Editing a minibinder against a DUF4426 protein

A glutamate stands out in the site on this target, a DUF4426 domain-containing protein from Alteromonadales: it lies in a loop, yet its backbone pairs with a strand of the 83-residue binder.

Target sequence: MQRLLGILLCFLSFSASATDSDTLTVDRAVNADIELAFANDRDIEPTLSDFELLNYVIMSNEAGERYAVVTLKNQASGSRQLESKHLMALFANGERKQPSDFKLNFEANETQSLTISFGQNKFPILAINSNNRH

Starting binder: GSKWYLAEASIVEETDEYVEVMARFANEDDEDDEVTPYIKLAKNDSERTVDLSEYSDDDSELVTLSYNDNGKVVLSIREKGEQ

Structure prediction before any mutation:
């Protein structure tokens, strides 16, 4: 009797500790039909590339870690490598930051989705952009 | 004073005569302290500005709704005295 209760309590304790502050939730942000203009915005562009940003979903956790799921297409007729320098986020305080370092290869005309981190920030992400030469 | 940041914005109504935007601002020091102006901009006006100090004594932000050259709605945020 006592040993079964001890095993159960350990199992419940493990389950309870796994989820709260690390849980990602989707943030509502600025509708794509609205252009944002901050007076302190330096209008820093990401590196020019052949990548088209098709869609993104902004996410965060209670610790203030900022993430996004992004979907991009390589519009080139040859292989290209997507890097963190090819993307930029606009934060609610008007700052622009690129994601934490990553690299991902795309074949010609390939579309991929990936989760990227923008690190810790007090302010939410409002929008994400690329600098598409096309 | 306290500073406010934009947390959410969307077009909630658009007619031949005007656009209406909901803009939700949260207080930097207290995320539960929010102000949510609904801003109407007529299609024949160039801009509409709302002063967030109308909602709190601490506010220093101006919110401007306008149209760019392509007719897209622009939401602009600045501190009083900035350009």
């Amino acid at each position: 009797m006592q040993r079964l209760l001890g095993i159960l309590l350990c199992f419940l304790s493990f389950s309870a500790s796994a989820t709260d502050s690390d849980t990602l939730t989707v943030d509502r942000a600025v509708n794509a039909d609205i252009e944002l203009a901050f007076a302190n915005d330096r209008d820093i562009e990401p590196t020019l590339s052949d990548f088209e940003l098709l869609n993104y979903v902004i996410m965060s956790n209670e610790a203030g870690e900022r993430y996004a799921v992004v979907t991009l297409k390589n519009q080139a007729s040859g292989s290209r490598q997507l890097e963190s320098k090819h993307l930029m986020a606009l934060f609610a305080n008007g700052e622009r930051k690129q994601p934490s370092d990553f690299k991902l290869n795309f074949e010609a005309n390939e579309t991929q989705s990936l989760t990227i981190s923008f690190g810790q920030n007090k302010f939410p992400i409002l929008a994400i952009n690329s600098n598409n030469r096309h | 004073g306290s500073k406010w940041y934009l947390a959410e914005a969307s077009i909630v109504e658009e007619t031949d005569e005007y656009v209406e935007v909901m803009a939700r601002f949260a207080n930097e020091d207290d995320e539960d302290d929010e102000v949510t102006p609904y801003i109407k901009l007529a299609k024949n006006d160039s801009e509409r500005t709302v002063d967030l100090s109308e909602y709190s004594d601490d506010d220093s932000e101006l919110v401007t709704l306008s149209y760019n050259d392509n007719g897209k709605v622009v939401l602009s945020i600045r501190e009083k005295g900035e350009q």

That glutamate is target E35, and its partner is binder strand 6, while strand 1 pairs with target A29 and N31. Residues belong to the binder unless marked as the target's. All structures and binding effects here are computed estimates that await experimental confirmation. Each step edits the current lead, initially the starting binder.

1. Once L6->I + E8->K + V74->A + L75->N are in the sequence, predicted affinity is far lower. The original residues, on strands 1 and 6, touch target L126, R28, E35 and L36, respectively. The variant cannot be placed reliably, and no single edit can be blamed.

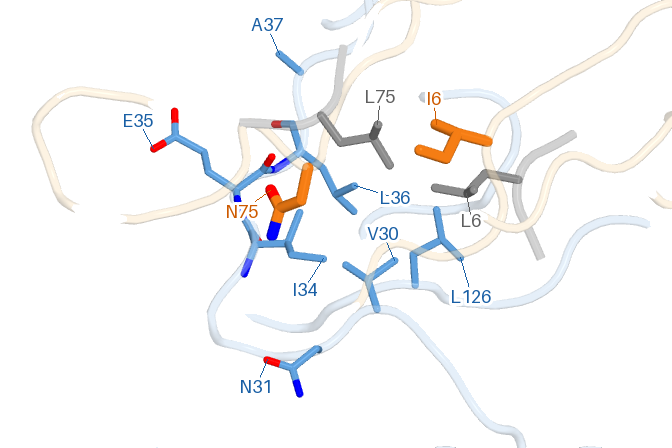
L75->N and L6->I overlaid on the earlier pose, with old side chains gray, new ones orange, and target residues including L36 and L126 blue. Throughout, dashed lines are the polar contacts of just the one model drawn; only those that persist from model to model count as bonds in the text.

2. Next to the current lead, the E8->K variant is predicted to bind worse. E8 forms a salt bridge with target R28, whereas lysine only grazes target A29, plausibly because like charges repel. The bridge from E28 to target K122 also disappears.

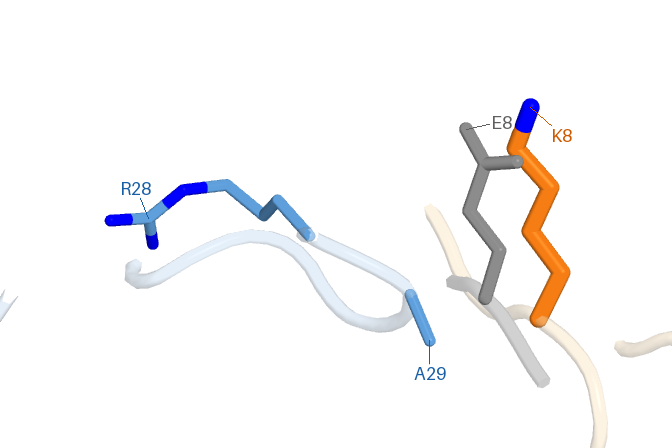
E8->K beside target R28 and A29.

3. Assuming the binder acquires K72->F, the complex is expected to be less stable. On strand 6, K72 hydrogen-bonds to the backbone of target A32 and lies against target D33, I34 and E35. Phenylalanine offers this acidic stretch neither a donor nor a charge, and keeps no lasting contact.

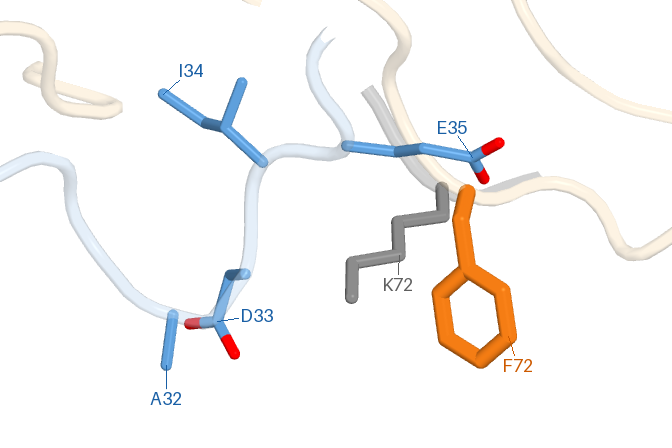
K72->F with target A32 through E35.

4. For E28->L + V73->I + L75->K + E82->D, the prediction is a large loss of affinity. No dependable binding arrangement emerges. Removing loop residue E28's salt bridge to target K122 and bringing a charge beside target L36 are both possible causes.

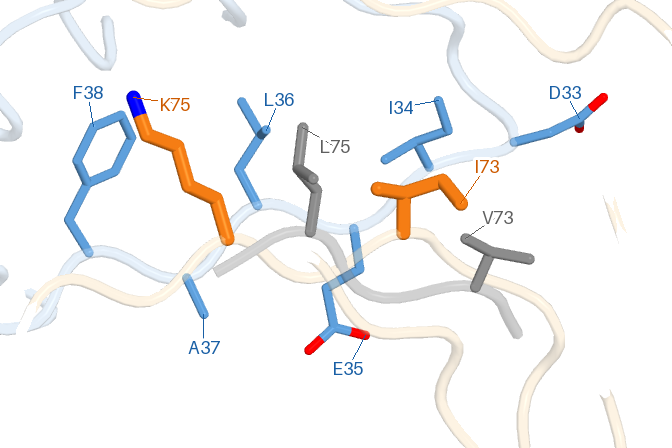
L75->K and V73->I overlaid on the earlier pose, with target D33 through F38.

5. The computed verdict on A9->S is detrimental. Serine keeps this strand 1 position's packing against target V30 and backbone bond to target N31, but loses the bond to target A29. A hydroxyl may suit this nonpolar spot poorly.

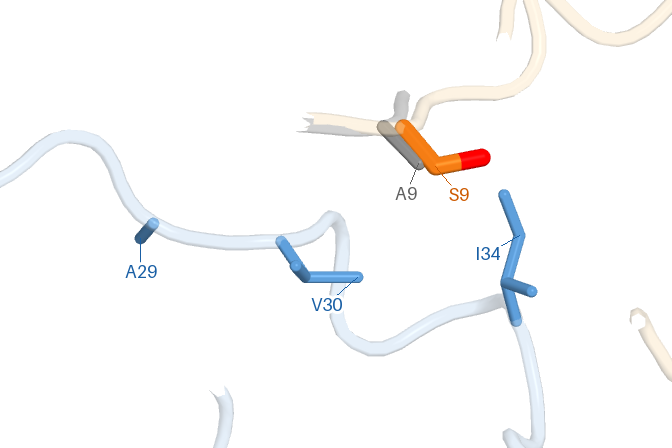
A9->S among target A29, V30 and I34.

6. With Y67->W in place, predicted affinity is higher, and the variant becomes the current lead. Neither ring at this strand 5 position holds a contact with the target, and E28 loses its salt bridge to target K122, so the contacts do not explain the gain.

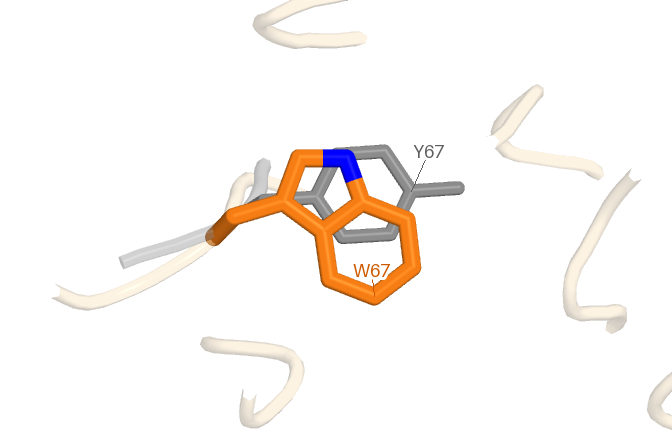
Y67->W, with no target residue close enough to draw.

7. Compared with the current lead, E31->P + V73->P + S76->A + I77->P binds better in the model, and all these edits carry forward. On strand 6, P77 rests against target F38, which I77 only brushed. P73 keeps the backbone bond to target E35, as proline can still accept one, and A76 stays against target A37. Loop residue P31 makes no lasting contact. E28 regains its salt bridge while L75 leaves target L36, and credit cannot be divided among the edits.

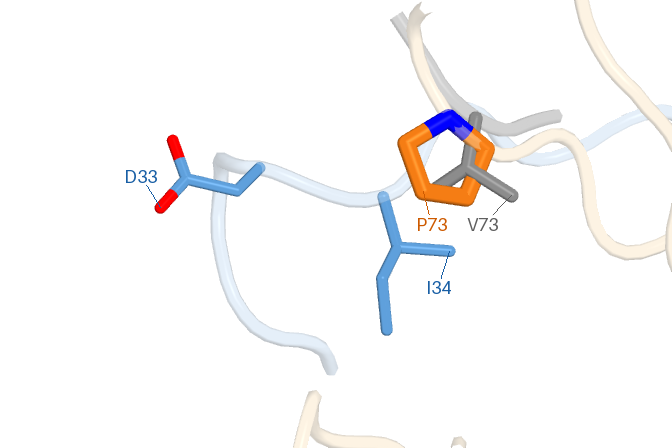
V73->P near target D33 and I34.

8. If the binder takes on A7->E + A9->L + K72->E + L75->I, the modelled complex is far less stable. E7 reaches target R28, and L9 and I75 meet target I34, but E72 loses the lysine's contacts. An acid facing an acidic loop, or crowding at position 9, may outweigh the new packing.

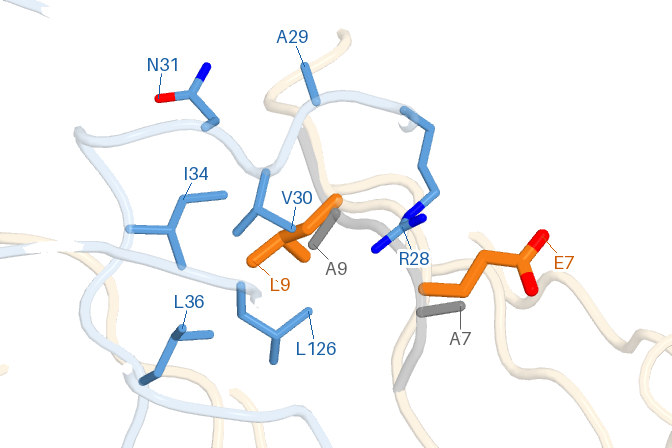
A9->L and A7->E with target residues including R28, V30 and I34.

9. For A7->V + E8->K + I11->L + P73->R, the predicted outcome is a large drop in affinity. K8 puts a positive charge near target R28, and L11 only skims target D33 and I34, where I11 packed. Either could matter, while V7 remains marginal and R73 retains the backbone bond to target E35.

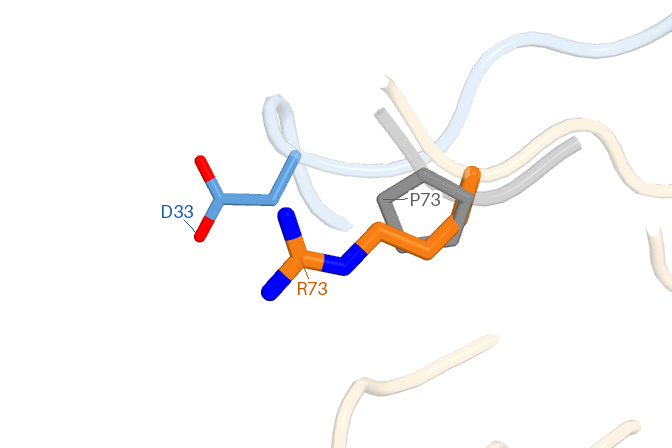
P73->R near target D33.

10. A9->M is computed to be strongly detrimental. Methionine reaches target I34 and L36 but gives up alanine's packing on target V30 and backbone bonds to target A29 and N31. The longer side chain probably pries the paired backbones apart.

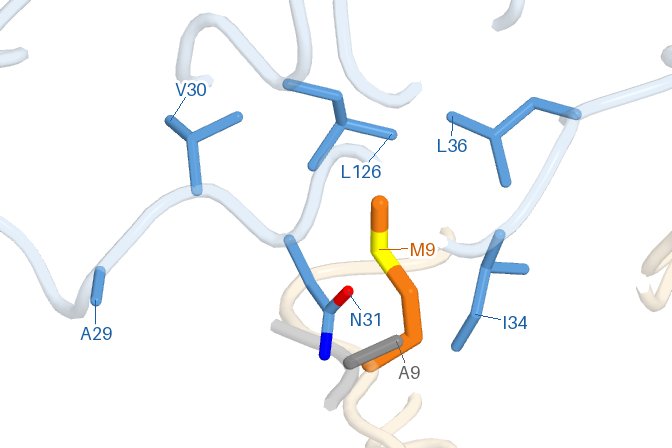
A9->M with target residues including A29, N31, I34 and L36.

11. Once Y5->T is introduced, expected affinity is far lower. The strand 1 tyrosine lies against target A92, F123 and P124, and with threonine no reliable complex is found. A short side chain likely cannot cover this hydrophobic patch.

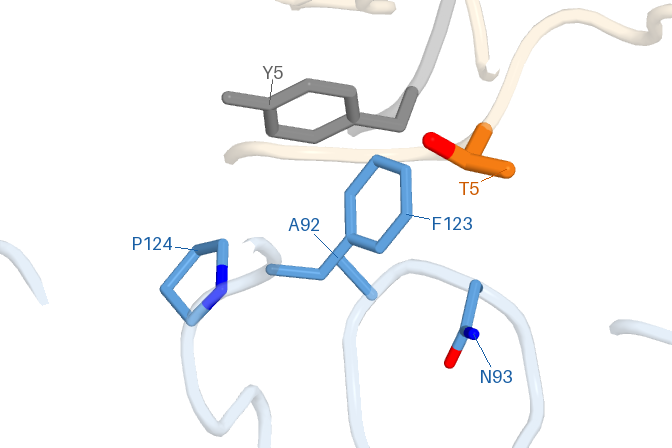
Y5->T beside target A92, N93, F123 and P124.

12. Against the current lead, the K72->Y variant is predicted to bind worse. Tyrosine merely brushes target D33 and loses the bond to target A32. Both aromatic replacements now fall short, suggesting that lysine's flexible, charged tip is what suits this loop.

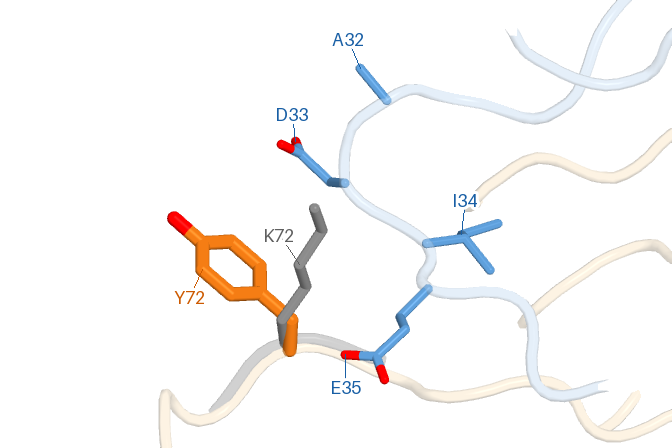
K72->Y with target A32 through E35.

13. Assuming the binder acquires A7->V, the modelled complex is about as stable as before, and the edit is not kept. Both residues only graze the target around A29 and L126. Valine alone therefore seems unlikely to explain step 9.

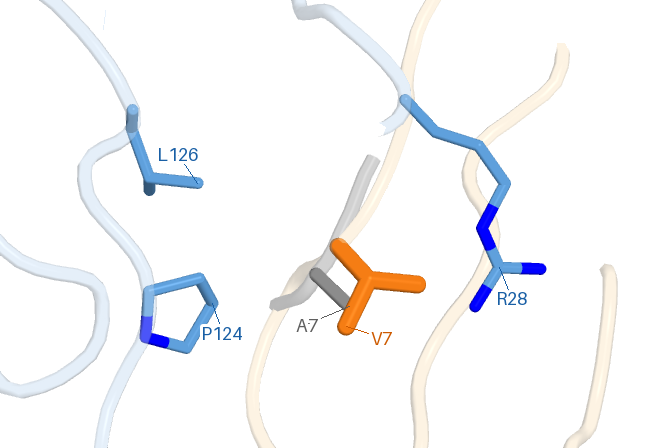
A7->V near target R28, P124 and L126.

14. For L6->R + N68->Q + L75->R + A76->D, the prediction is a large loss of affinity, with no trustworthy placement. Charges replace nonpolar side chains facing target L126 and A37, which may be costly, and N68's hydrogen bond from strand 5 to target E35 may also suffer.

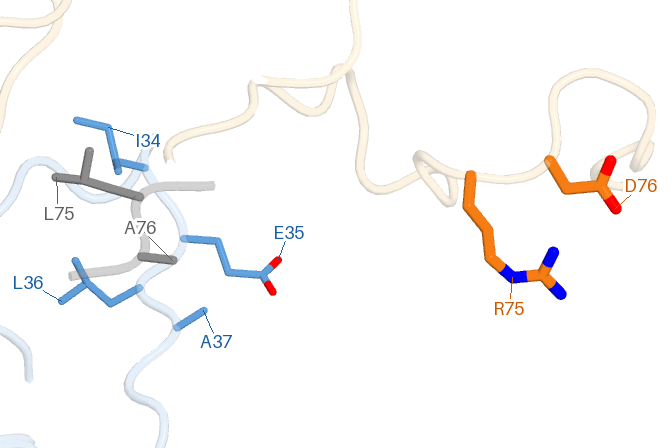
L75->R and A76->D overlaid on the earlier pose, with target I34 through A37.

15. The computed verdict on W4->F is beneficial, and the edit joins the current lead. Position 4 neighbours Y5 on strand 1, but neither ring at 4 steadily touches the target, so the contacts leave this gain unexplained.

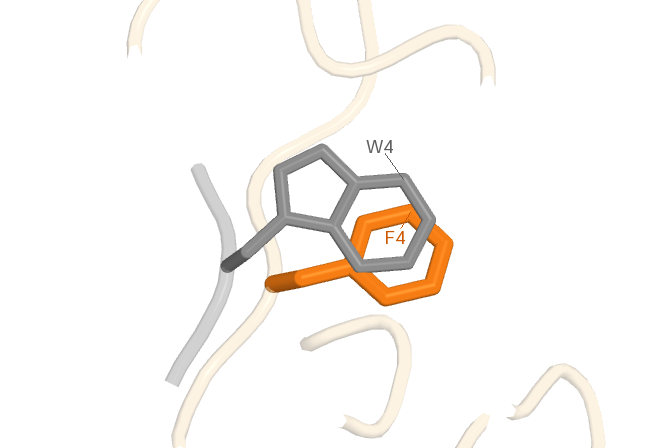
W4->F, with no target residue near enough to show.

16. With S10->E in the sequence, predicted affinity is far lower. S10 on strand 1 lightly touches target N31 and I34; glutamate holds no contact, and the binder sits differently. Added bulk or repulsion from the acidic loop could be responsible.

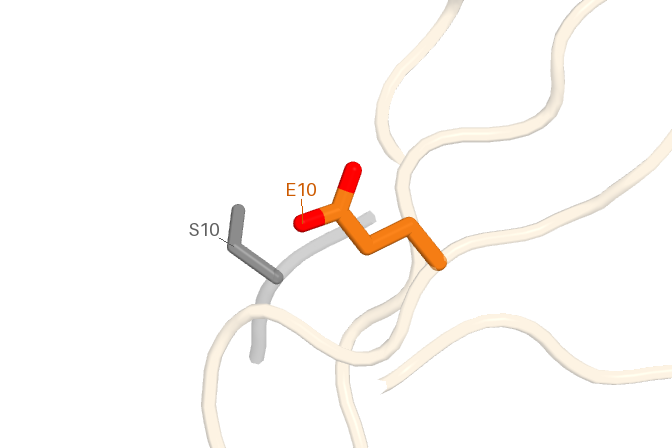
S10->E, with the old binder overlaid on the new pose and no target residue in range.

17. Next to the current lead, the S46->K variant is predicted to bind about equally well, and it is not adopted. This loop position engages the target with neither residue, which probably explains its tolerance.

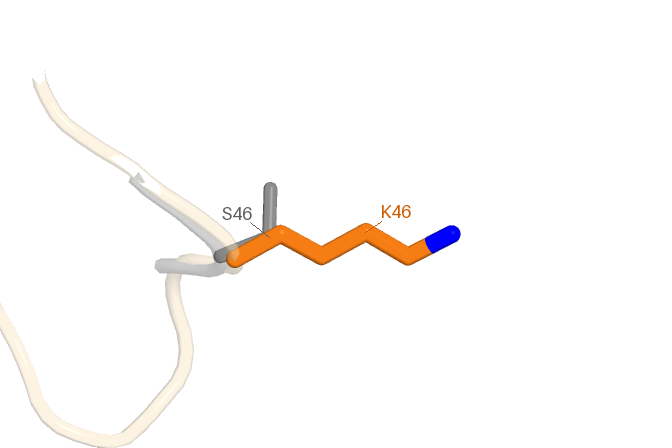
S46->K, with no target residue close enough to draw.

18. If the binder takes on L6->I, the complex is expected to be far less stable. Leucine packs against target L126, whereas isoleucine meets target F38 instead. Both are hydrophobic, so the position of the branch seems to matter, and this edit may have contributed to the loss in step 1.

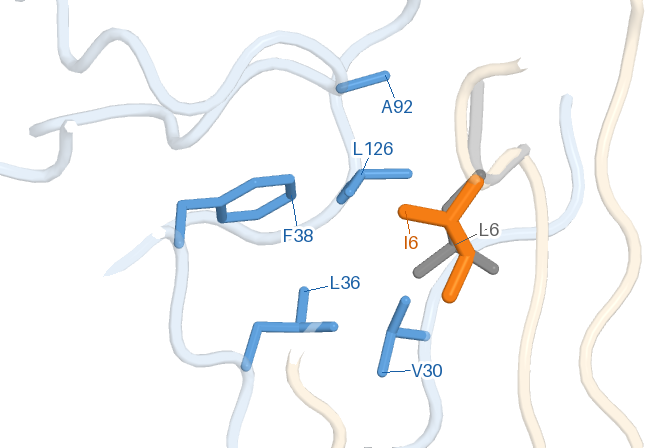
L6->I with target residues including F38 and L126.

The best design comes from step 15 and is predicted to bind far better than the start, with a confidently modelled interface. It carries W4->F + E31->P + Y67->W + V73->P + S76->A + I77->P.

Final binder: GSKFYLAEASIVEETDEYVEVMARFANEDDPDDEVTPYIKLAKNDSERTVDLSEYSDDDSELVTLSWNDNGKPVLAPREKGEQ

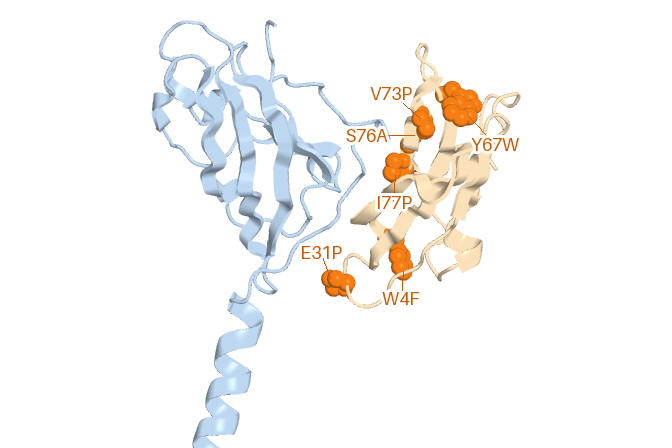
The final complex, with the target pale blue, the binder pale orange and side chains that differ from the start as orange spheres.

The predictions favor a binder whose strands pair with the target's loop backbone, through A9 to target A29 and N31, and through P73 and L75 to target E35 and A37. On strand 1 they favor tyrosine at 5 for the patch around target F123, leucine at 6 for target L126, an acid at 8 beside target R28, and small residues at 9 and 10, specifically alanine and serine. I11 and V21 supply nonpolar cover for target I34, and the acidic loop residues E28 and D29 meet target K122.

On strand 6, they favor lysine at 72 and, on evidence from combined edits only, nonpolar residues from 73 to 77. They also prefer F4 and W67, for reasons the contacts do not reveal. They argue against lysine at 8, serine or bulk at 9, glutamate at 10, aromatics at 72, threonine at 5, isoleucine at 6 and, less certainly, polar or charged residues at 75.